Mutations in a minibinder designed against the protein component of bacterial ribonuclease P

Target sequence: MLPFKNRLTRKKDHEQVQKLGNFVSLDNIAIKFMPNDLRDVRVGIVVGLKYSKKAVERNLVKRMIREIVQAELKNMEKGVDIVIMARKREEEKTRNINFKKNIQEALTRGQLLIKTKEKI

Starting binder sequence: DDEEALKLAEKFVKEVAKEFGATSYKIRSFSKQDGYYFVMIDFKNDDGDFYLFIEFDDKDILDVYLLDD

This is the structural model for those sequences.
Amino acid sequence: MLPFKNRLTRKKDHEQVQKLGNFVSLDNIAIKFMPNDLRDVRVGIVVGLKYSKKAVERNLVKRMIREIVQAELKNMEKGVDIVIMARKREEEKTRNINFKKNIQEALTRGQLLIKTKEKI
Amino acid sequence: DDEEALKLAEKFVKEVAKEFGATSYKIRSFSKQDGYYFVMIDFKNDDGDFYLFIEFDDKDILDVYLLDD
Repeated sequence: MLPFKNRLTRKKDHEQVQKLGNFVSLDNIAIKFMPNDLRDVRVGIVVGLKYSKKAVERNLVKRMIREIVQAELKNMEKGVDIVIMARKREEEKTRNINFKKNIQEALTRGQLLIKTKEKI
Repeated sequence: DDEEALKLAEKFVKEVAKEFGATSYKIRSFSKQDGYYFVMIDFKNDDGDFYLFIEFDDKDILDVYLLDD
């Protein structure tokens, strides 16, 4: 479960990211993101109405995305506000795989992952 | 172009506000990125206050995102 301190919940914070944020679009995932002054990561998640008109289904997708993001938190650059937008693109059969892969790739393209100095 | 995109934004905002039964609404922001347009709307109806993003291109609404609690 994504910790509450890592959730972007205030309208004015969403508005700032929407207005000023950088944009990455990848199939059924798009992100907008911008620096914040908090030395932490805050993540907002929105699911398109074309994806599902049923709130229960959208909330399930939000929970799934929160779990994906929680797994990445330690690897993310700090001091950023991010809005993740899930939208209709592909058939449902690949939905879980597409979300995780596309979120990871969007974070990579946005340079939001800490570069691991990898070489052992 | 920007003038045409703003006219579309106003049109799409009115359509979405009508669908949600808005008694009042206000455009909060408009942004344009790589052929995508985003409008944030603050509106009210009998059920409360609501915040939406509308994603659109030169022709159509691509999606509407309800910013929930």

The 69-residue binder laid its four-stranded sheet across a lysine- and arginine-rich face of the target. The site included a target helix bearing Lys11, His14, Glu15, Gln18 and Lys19, strand residues Phe23, Lys32, Val46 and Met85, and loops around Gly48 to Lys50 and Arg87. All structures and outcomes below were predicted computationally, and no binding was measured. Each step mutated the best binder so far, called the template, and was compared with it.

Step 1. Asp63 to Ser underperformed in silico. On the binder's fourth strand, Asp63 had rested against target Gly48 and Lys50 and hydrogen-bonded to the backbone of Leu49 and Lys50. The serine variant could not be placed reliably, suggesting that a short hydroxyl was a poor substitute for the carboxylate. The template was unchanged.

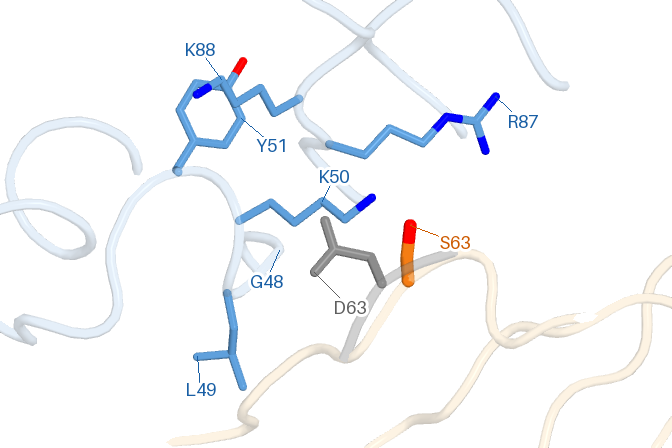
Asp63 to Ser near target Gly48, Leu49 and Lys50, with the old side chain gray, the new one orange and target residues blue. Only one of the repeated predictions is pictured each time, with dashes for its possible hydrogen bonds; the text counts only contacts that most of the models share.

Step 2. Tyr36 to Leu made no appreciable difference to the prediction and was not adopted. Both side chains reached from the second strand to target Phe23, so an aliphatic group apparently covered that ring about as well as an aromatic one.

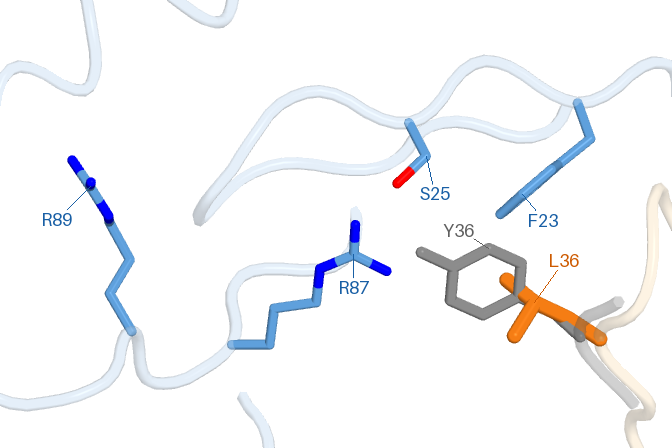
Tyr36 to Leu beside target Phe23 and Ser25.

Step 3. Tyr65 to Phe performed on a par with the template, which was retained. The fourth-strand ring still lay across target Val46, Val47, Gly48, Met85 and Arg87. The hydroxyl therefore seemed dispensable, although binder Asp42 lost its salt bridge to target Lys11.

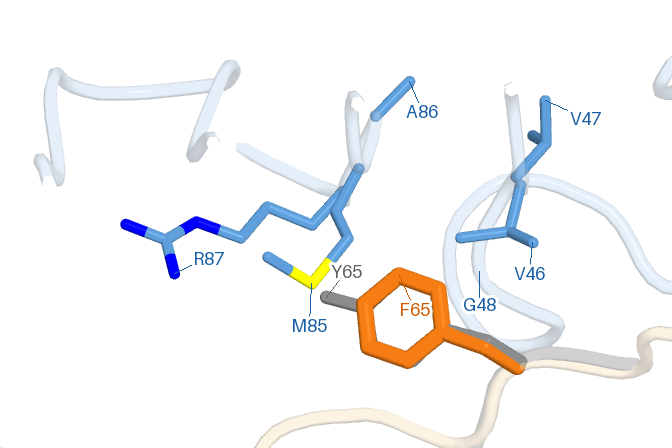
Tyr65 to Phe among target Val46, Gly48, Met85 and Arg87.

Step 4. Phe53 to Leu came out level in the prediction and was set aside. This third-strand position kept its contact with target Gln18 but no longer reached Val46. Binder Leu67 now touched Val46, which may have offset the loss.

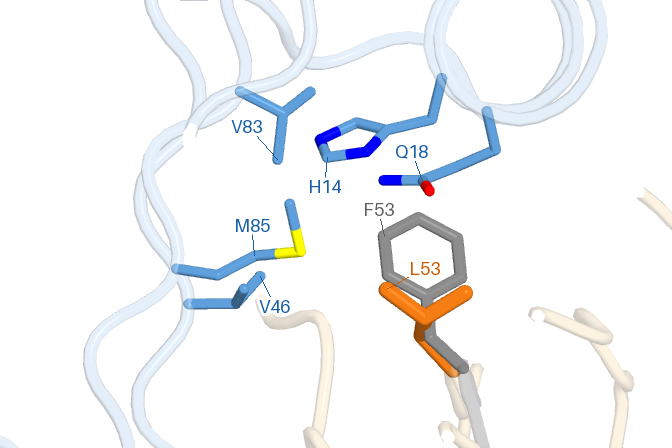
Phe53 to Leu near target Gln18, Val46 and Met85.

Step 5. Gln33 to Thr, combined with Leu67 to Glu, underperformed by a wide margin in silico. First-strand Gln33 had hydrogen-bonded to the backbone of target Gly21 and touched Phe23, while loop residue Leu67 had leaned on target His14. No dependable binding mode emerged for the variant. Either the shorter reach of threonine or the new charge could have been responsible, and both mutations were dropped.

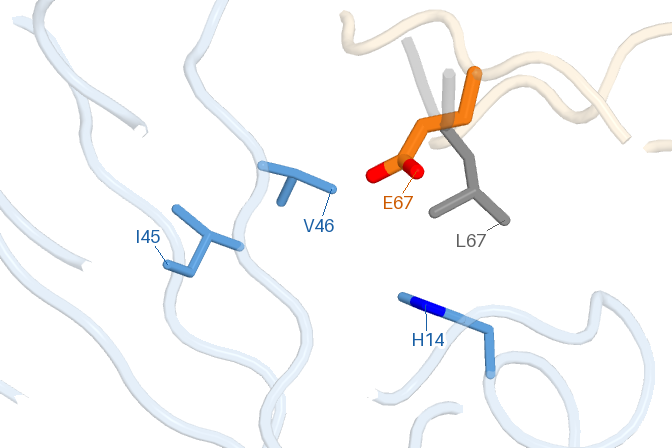
Leu67 to Glu near target His14, Ile45 and Val46, with the variant overlaid on the earlier design's pose.

Step 6. Ser29 to Val, together with Asp68 to Asn, came out ahead in the prediction. On the first strand, serine had touched target Lys19, whereas valine also met Glu15. In the terminal loop, Asn68 gave up the salt bridge to target Lys62, but neighboring Asp69 formed one with target Arg58. Added nonpolar contact and the rearranged charge pairing were both plausible causes and could not be separated. This double mutant became the template.

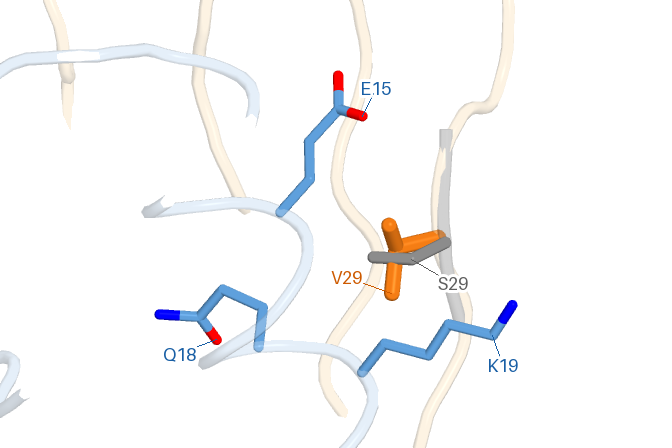
Ser29 to Val beside target Glu15, Gln18 and Lys19.

Step 7. Arg28 to Leu with Tyr51 to Leu left predicted performance essentially unchanged. First-strand Leu28 removed a positive charge from beside target Lys11 and made contact with Lys11 and Glu15. Third-strand Leu51 touched Lys11, as the tyrosine had. Any benefit from relieving the repulsion may have been canceled by the other mutation, and neither was kept.

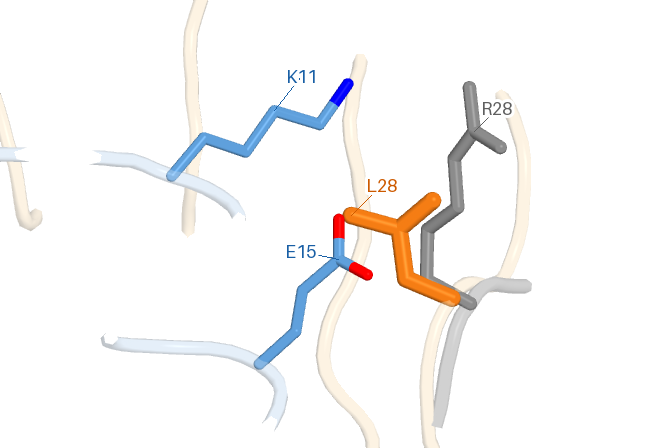
Arg28 to Leu near target Lys11 and Glu15.

Step 8. Phe53 to Ile outperformed the template in silico and was carried forward. Isoleucine retained target Gln18 while releasing Val46 and Met85, and binder Phe38 picked up contact with Met85. A compact, beta-branched residue may have suited the strand and let its neighbors settle. The contacts alone did not explain the advantage over leucine, which had also kept only Gln18, though on an earlier template.

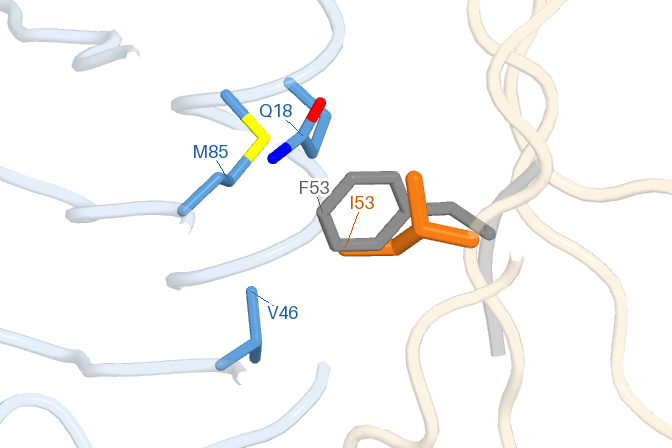
Phe53 to Ile near target Gln18, Val46 and Met85.

Step 9. Tyr51 to Leu, this time alone, came out behind in the prediction and was discarded. Both residues touched target Lys11, so the contacts gave no clear reason. A flat ring may have supported the long lysine side chain better. That would fit a trade-off with Leu28 in step 7, although the template had since changed.

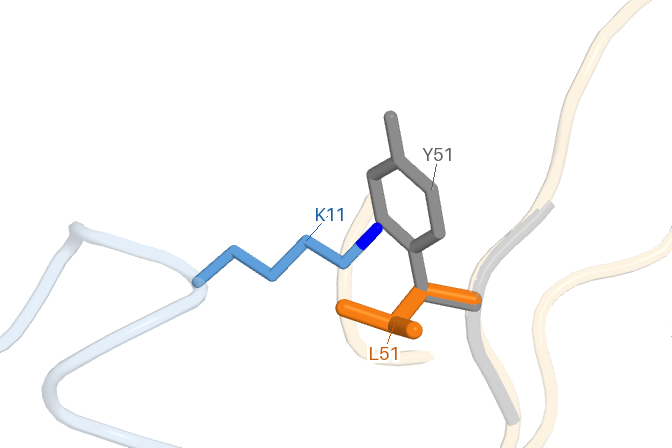
Tyr51 to Leu beside target Lys11.

Step 10. Leu62 to Tyr and Asp63 to Tyr, made together on the fourth strand, fell far behind in the prediction. Leu62 had only grazed target Lys50, and Tyr62 found no consistent partner. Tyr63 touched target Arg87 but lost the aspartate's hydrogen bonds to the Leu49 and Lys50 backbone, and the backbone bond from binder Ile61 to Lys50 also disappeared. The pair seemed to loosen the hold on this loop and was rejected.

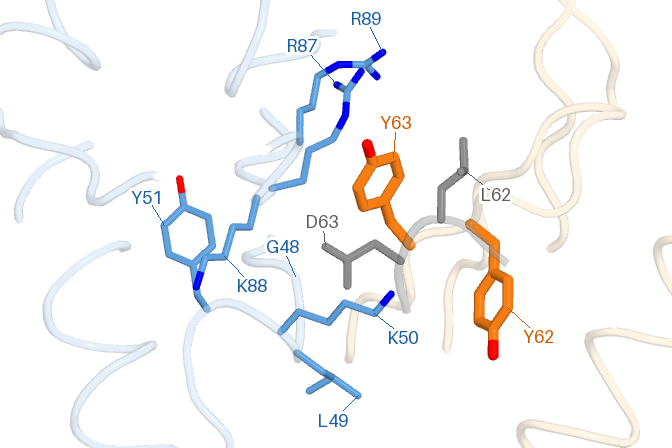
Asp63 to Tyr and Leu62 to Tyr near target Leu49, Lys50 and Arg87.

Step 11. Leu62 to Ile came out ahead in the prediction and gave the next template. Isoleucine itself only brushed target Lys50, Arg87 and Lys88. However, binder Glu55 and Asp63 gained contact with Arg87, and Glu19 on the binder's helix formed a salt bridge with target Lys53. The benefit was probably indirect, with beta-branching helping to position the strand.

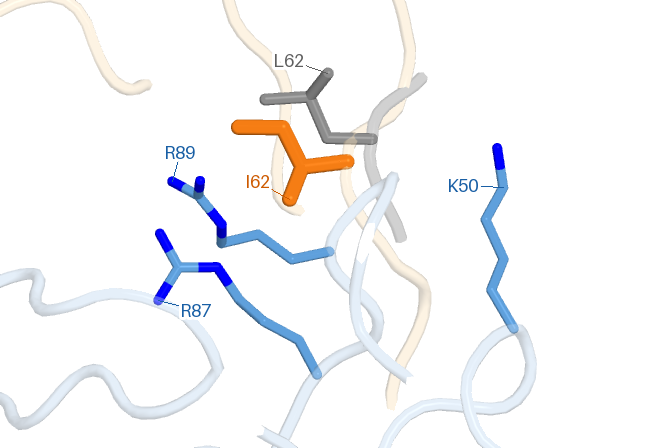
Leu62 to Ile near target Lys50, Arg87 and Arg89.

Step 12. Met40 to Glu underperformed heavily in silico and was not kept. From the second strand, methionine had spanned His14, Glu15 and Gln18 of the target helix. Glutamate kept only Glu15, setting one negative charge against another. Repulsion and lost nonpolar contact were the likely costs.

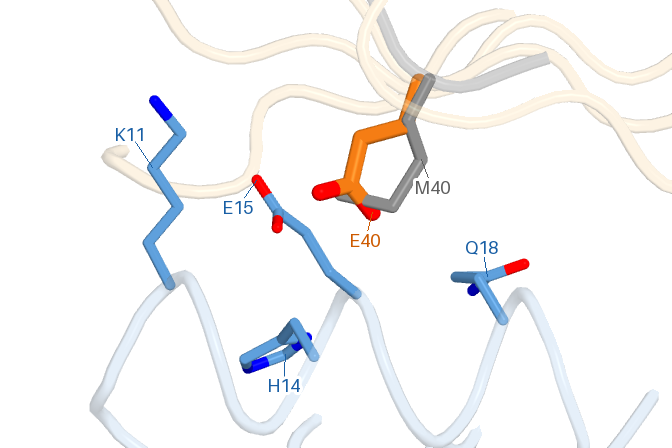
Met40 to Glu facing target His14, Glu15 and Gln18.

Step 13. Met40 to Phe with Leu67 to Phe also finished far behind in the prediction. Phe40 touched target Lys11 and Glu15 but lost His14 and Gln18, while Phe67 kept His14 and exchanged Lys11 for Val46. Rigid rings may have fitted the helix less well than the flexible originals, but neither mutation was tested alone. The template stood.

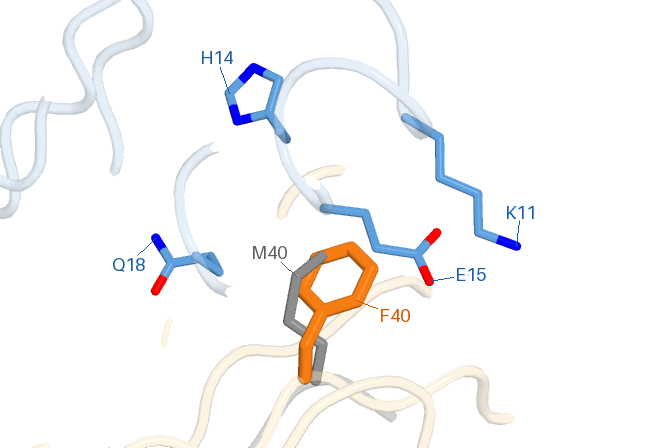
Met40 to Phe facing target Lys11, His14, Glu15 and Gln18.

Step 14. Asp63 to Tyr on its own underperformed sharply in silico and was dropped. In this template, the aspartate hydrogen-bonded to the backbone of target Leu49, Lys50 and Lys88. Tyrosine merely rested on Arg87, and the salt bridge from binder Glu19 to target Lys53 vanished. This mutation could thus have accounted for the loss in step 10.

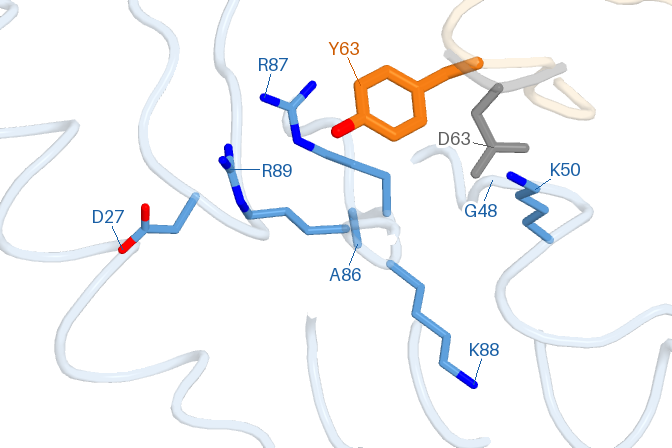
Asp63 to Tyr near target Gly48, Lys50, Arg87 and Lys88.

Step 15. Glu55 to Ala scarcely moved the prediction, so the template remained. Third-strand Glu55 had lain against target Arg87 and formed a salt bridge with it, whereas alanine had no lasting target contact. The ion pair apparently added little, perhaps because water competed for both charges.

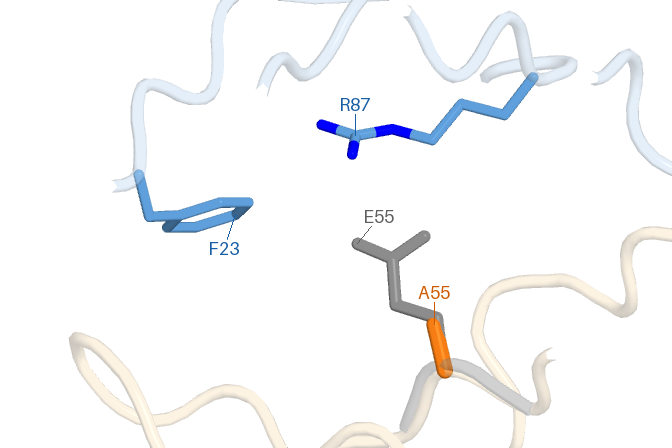
Ile53's strand neighbor Glu55 changed to Ala, near target Phe23 and Arg87.

Step 16. Ile53 to Tyr came out far behind in the prediction and was rejected. Tyrosine kept target Gln18, reached Val46 and added a hydrogen bond to His14, so extra contacts did not mean a better design. Since phenylalanine had been workable here, the added length and polarity of the hydroxyl may have been hard to accommodate.

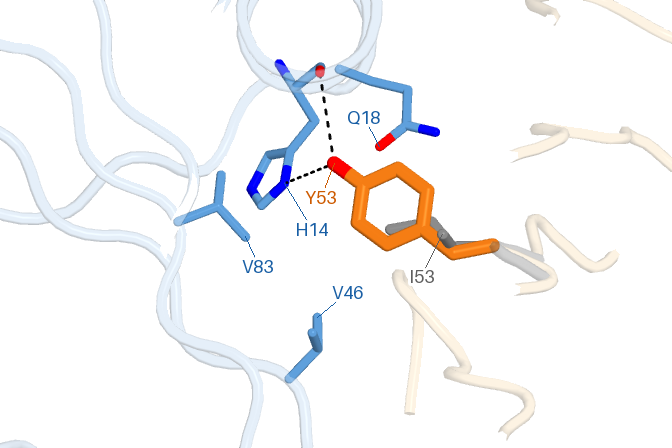
Ile53 to Tyr near target His14, Gln18 and Val46.

Step 17. With Asp63 to Val, the binder underperformed severely in silico, and the template was again retained. Valine touched only target Arg87 and could not accept hydrogen bonds from the loop backbones. Together with serine and tyrosine, this pointed to a need for the carboxylate rather than merely a similar size.

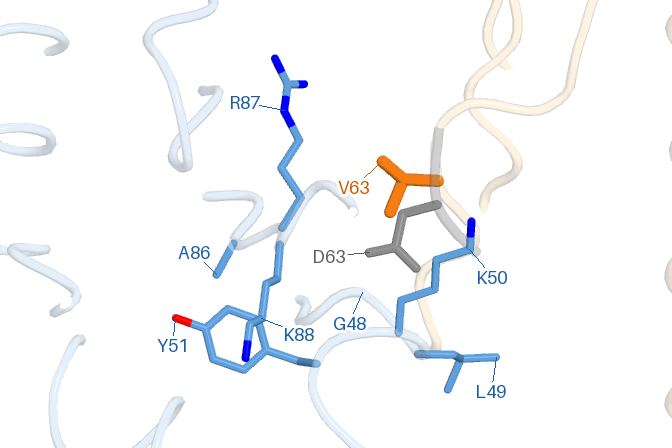
Asp63 to Val near target Leu49, Lys50, Arg87 and Lys88.

Step 18. Tyr65 to Arg trailed far behind in the prediction and was not adopted. Arginine still touched target Val46, Gly48 and Met85 and hydrogen-bonded to the Ala86 backbone, but it lost Val47 and brought a positive charge close to Arg87. Binder Asp63 also lost its bond to target Lys88. Given the tolerance for phenylalanine, an uncharged ring appeared to be what suited this patch.

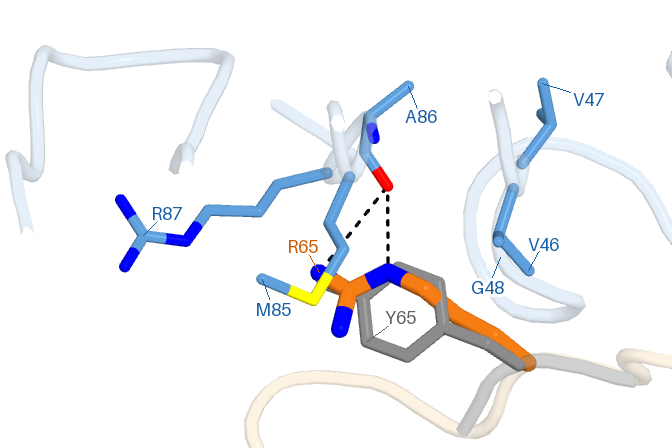
Tyr65 to Arg among target Val46, Met85, Ala86 and Arg87.

The best design was the template from step 11, carrying Ser29 to Val, Phe53 to Ile, Leu62 to Ile and Asp68 to Asn. It far outperformed the starting binder in silico, and its interface was modelled with confidence.

Final binder sequence: DDEEALKLAEKFVKEVAKEFGATSYKIRVFSKQDGYYFVMIDFKNDDGDFYLIIEFDDKDIIDVYLLND

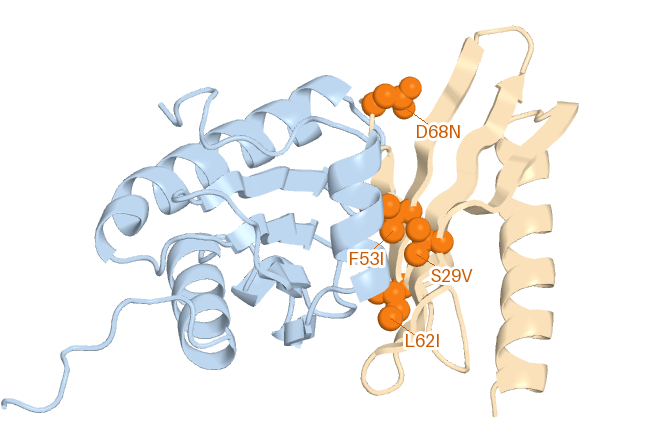
The final complex, with the target pale blue, the binder pale orange and side chains that differ from the start shown as orange spheres.

Overall, the predictions favored an aspartate at binder position 63 to engage the backbone of target Leu49, Lys50 and Lys88, next to the backbone pairing of binder Val64 with target Leu49. They favored Tyr or Phe at binder position 65 over the target's Val46 and Met85 patch, and flexible, uncharged Met40 against the target helix. Isoleucine was preferred at binder positions 53 and 62, and tyrosine over leucine at 51. Val29 and Asn68 were supported only as a pair, while binder position 36 tolerated leucine and Glu55 was expendable.

The predictions argued against replacing binder Asp63, placing an acid at position 40 opposite target Glu15, placing arginine at 65 beside target Arg87, or putting tyrosine at 53. The paired mutations involving binder Leu67 were also disfavored, though its own share remained unresolved.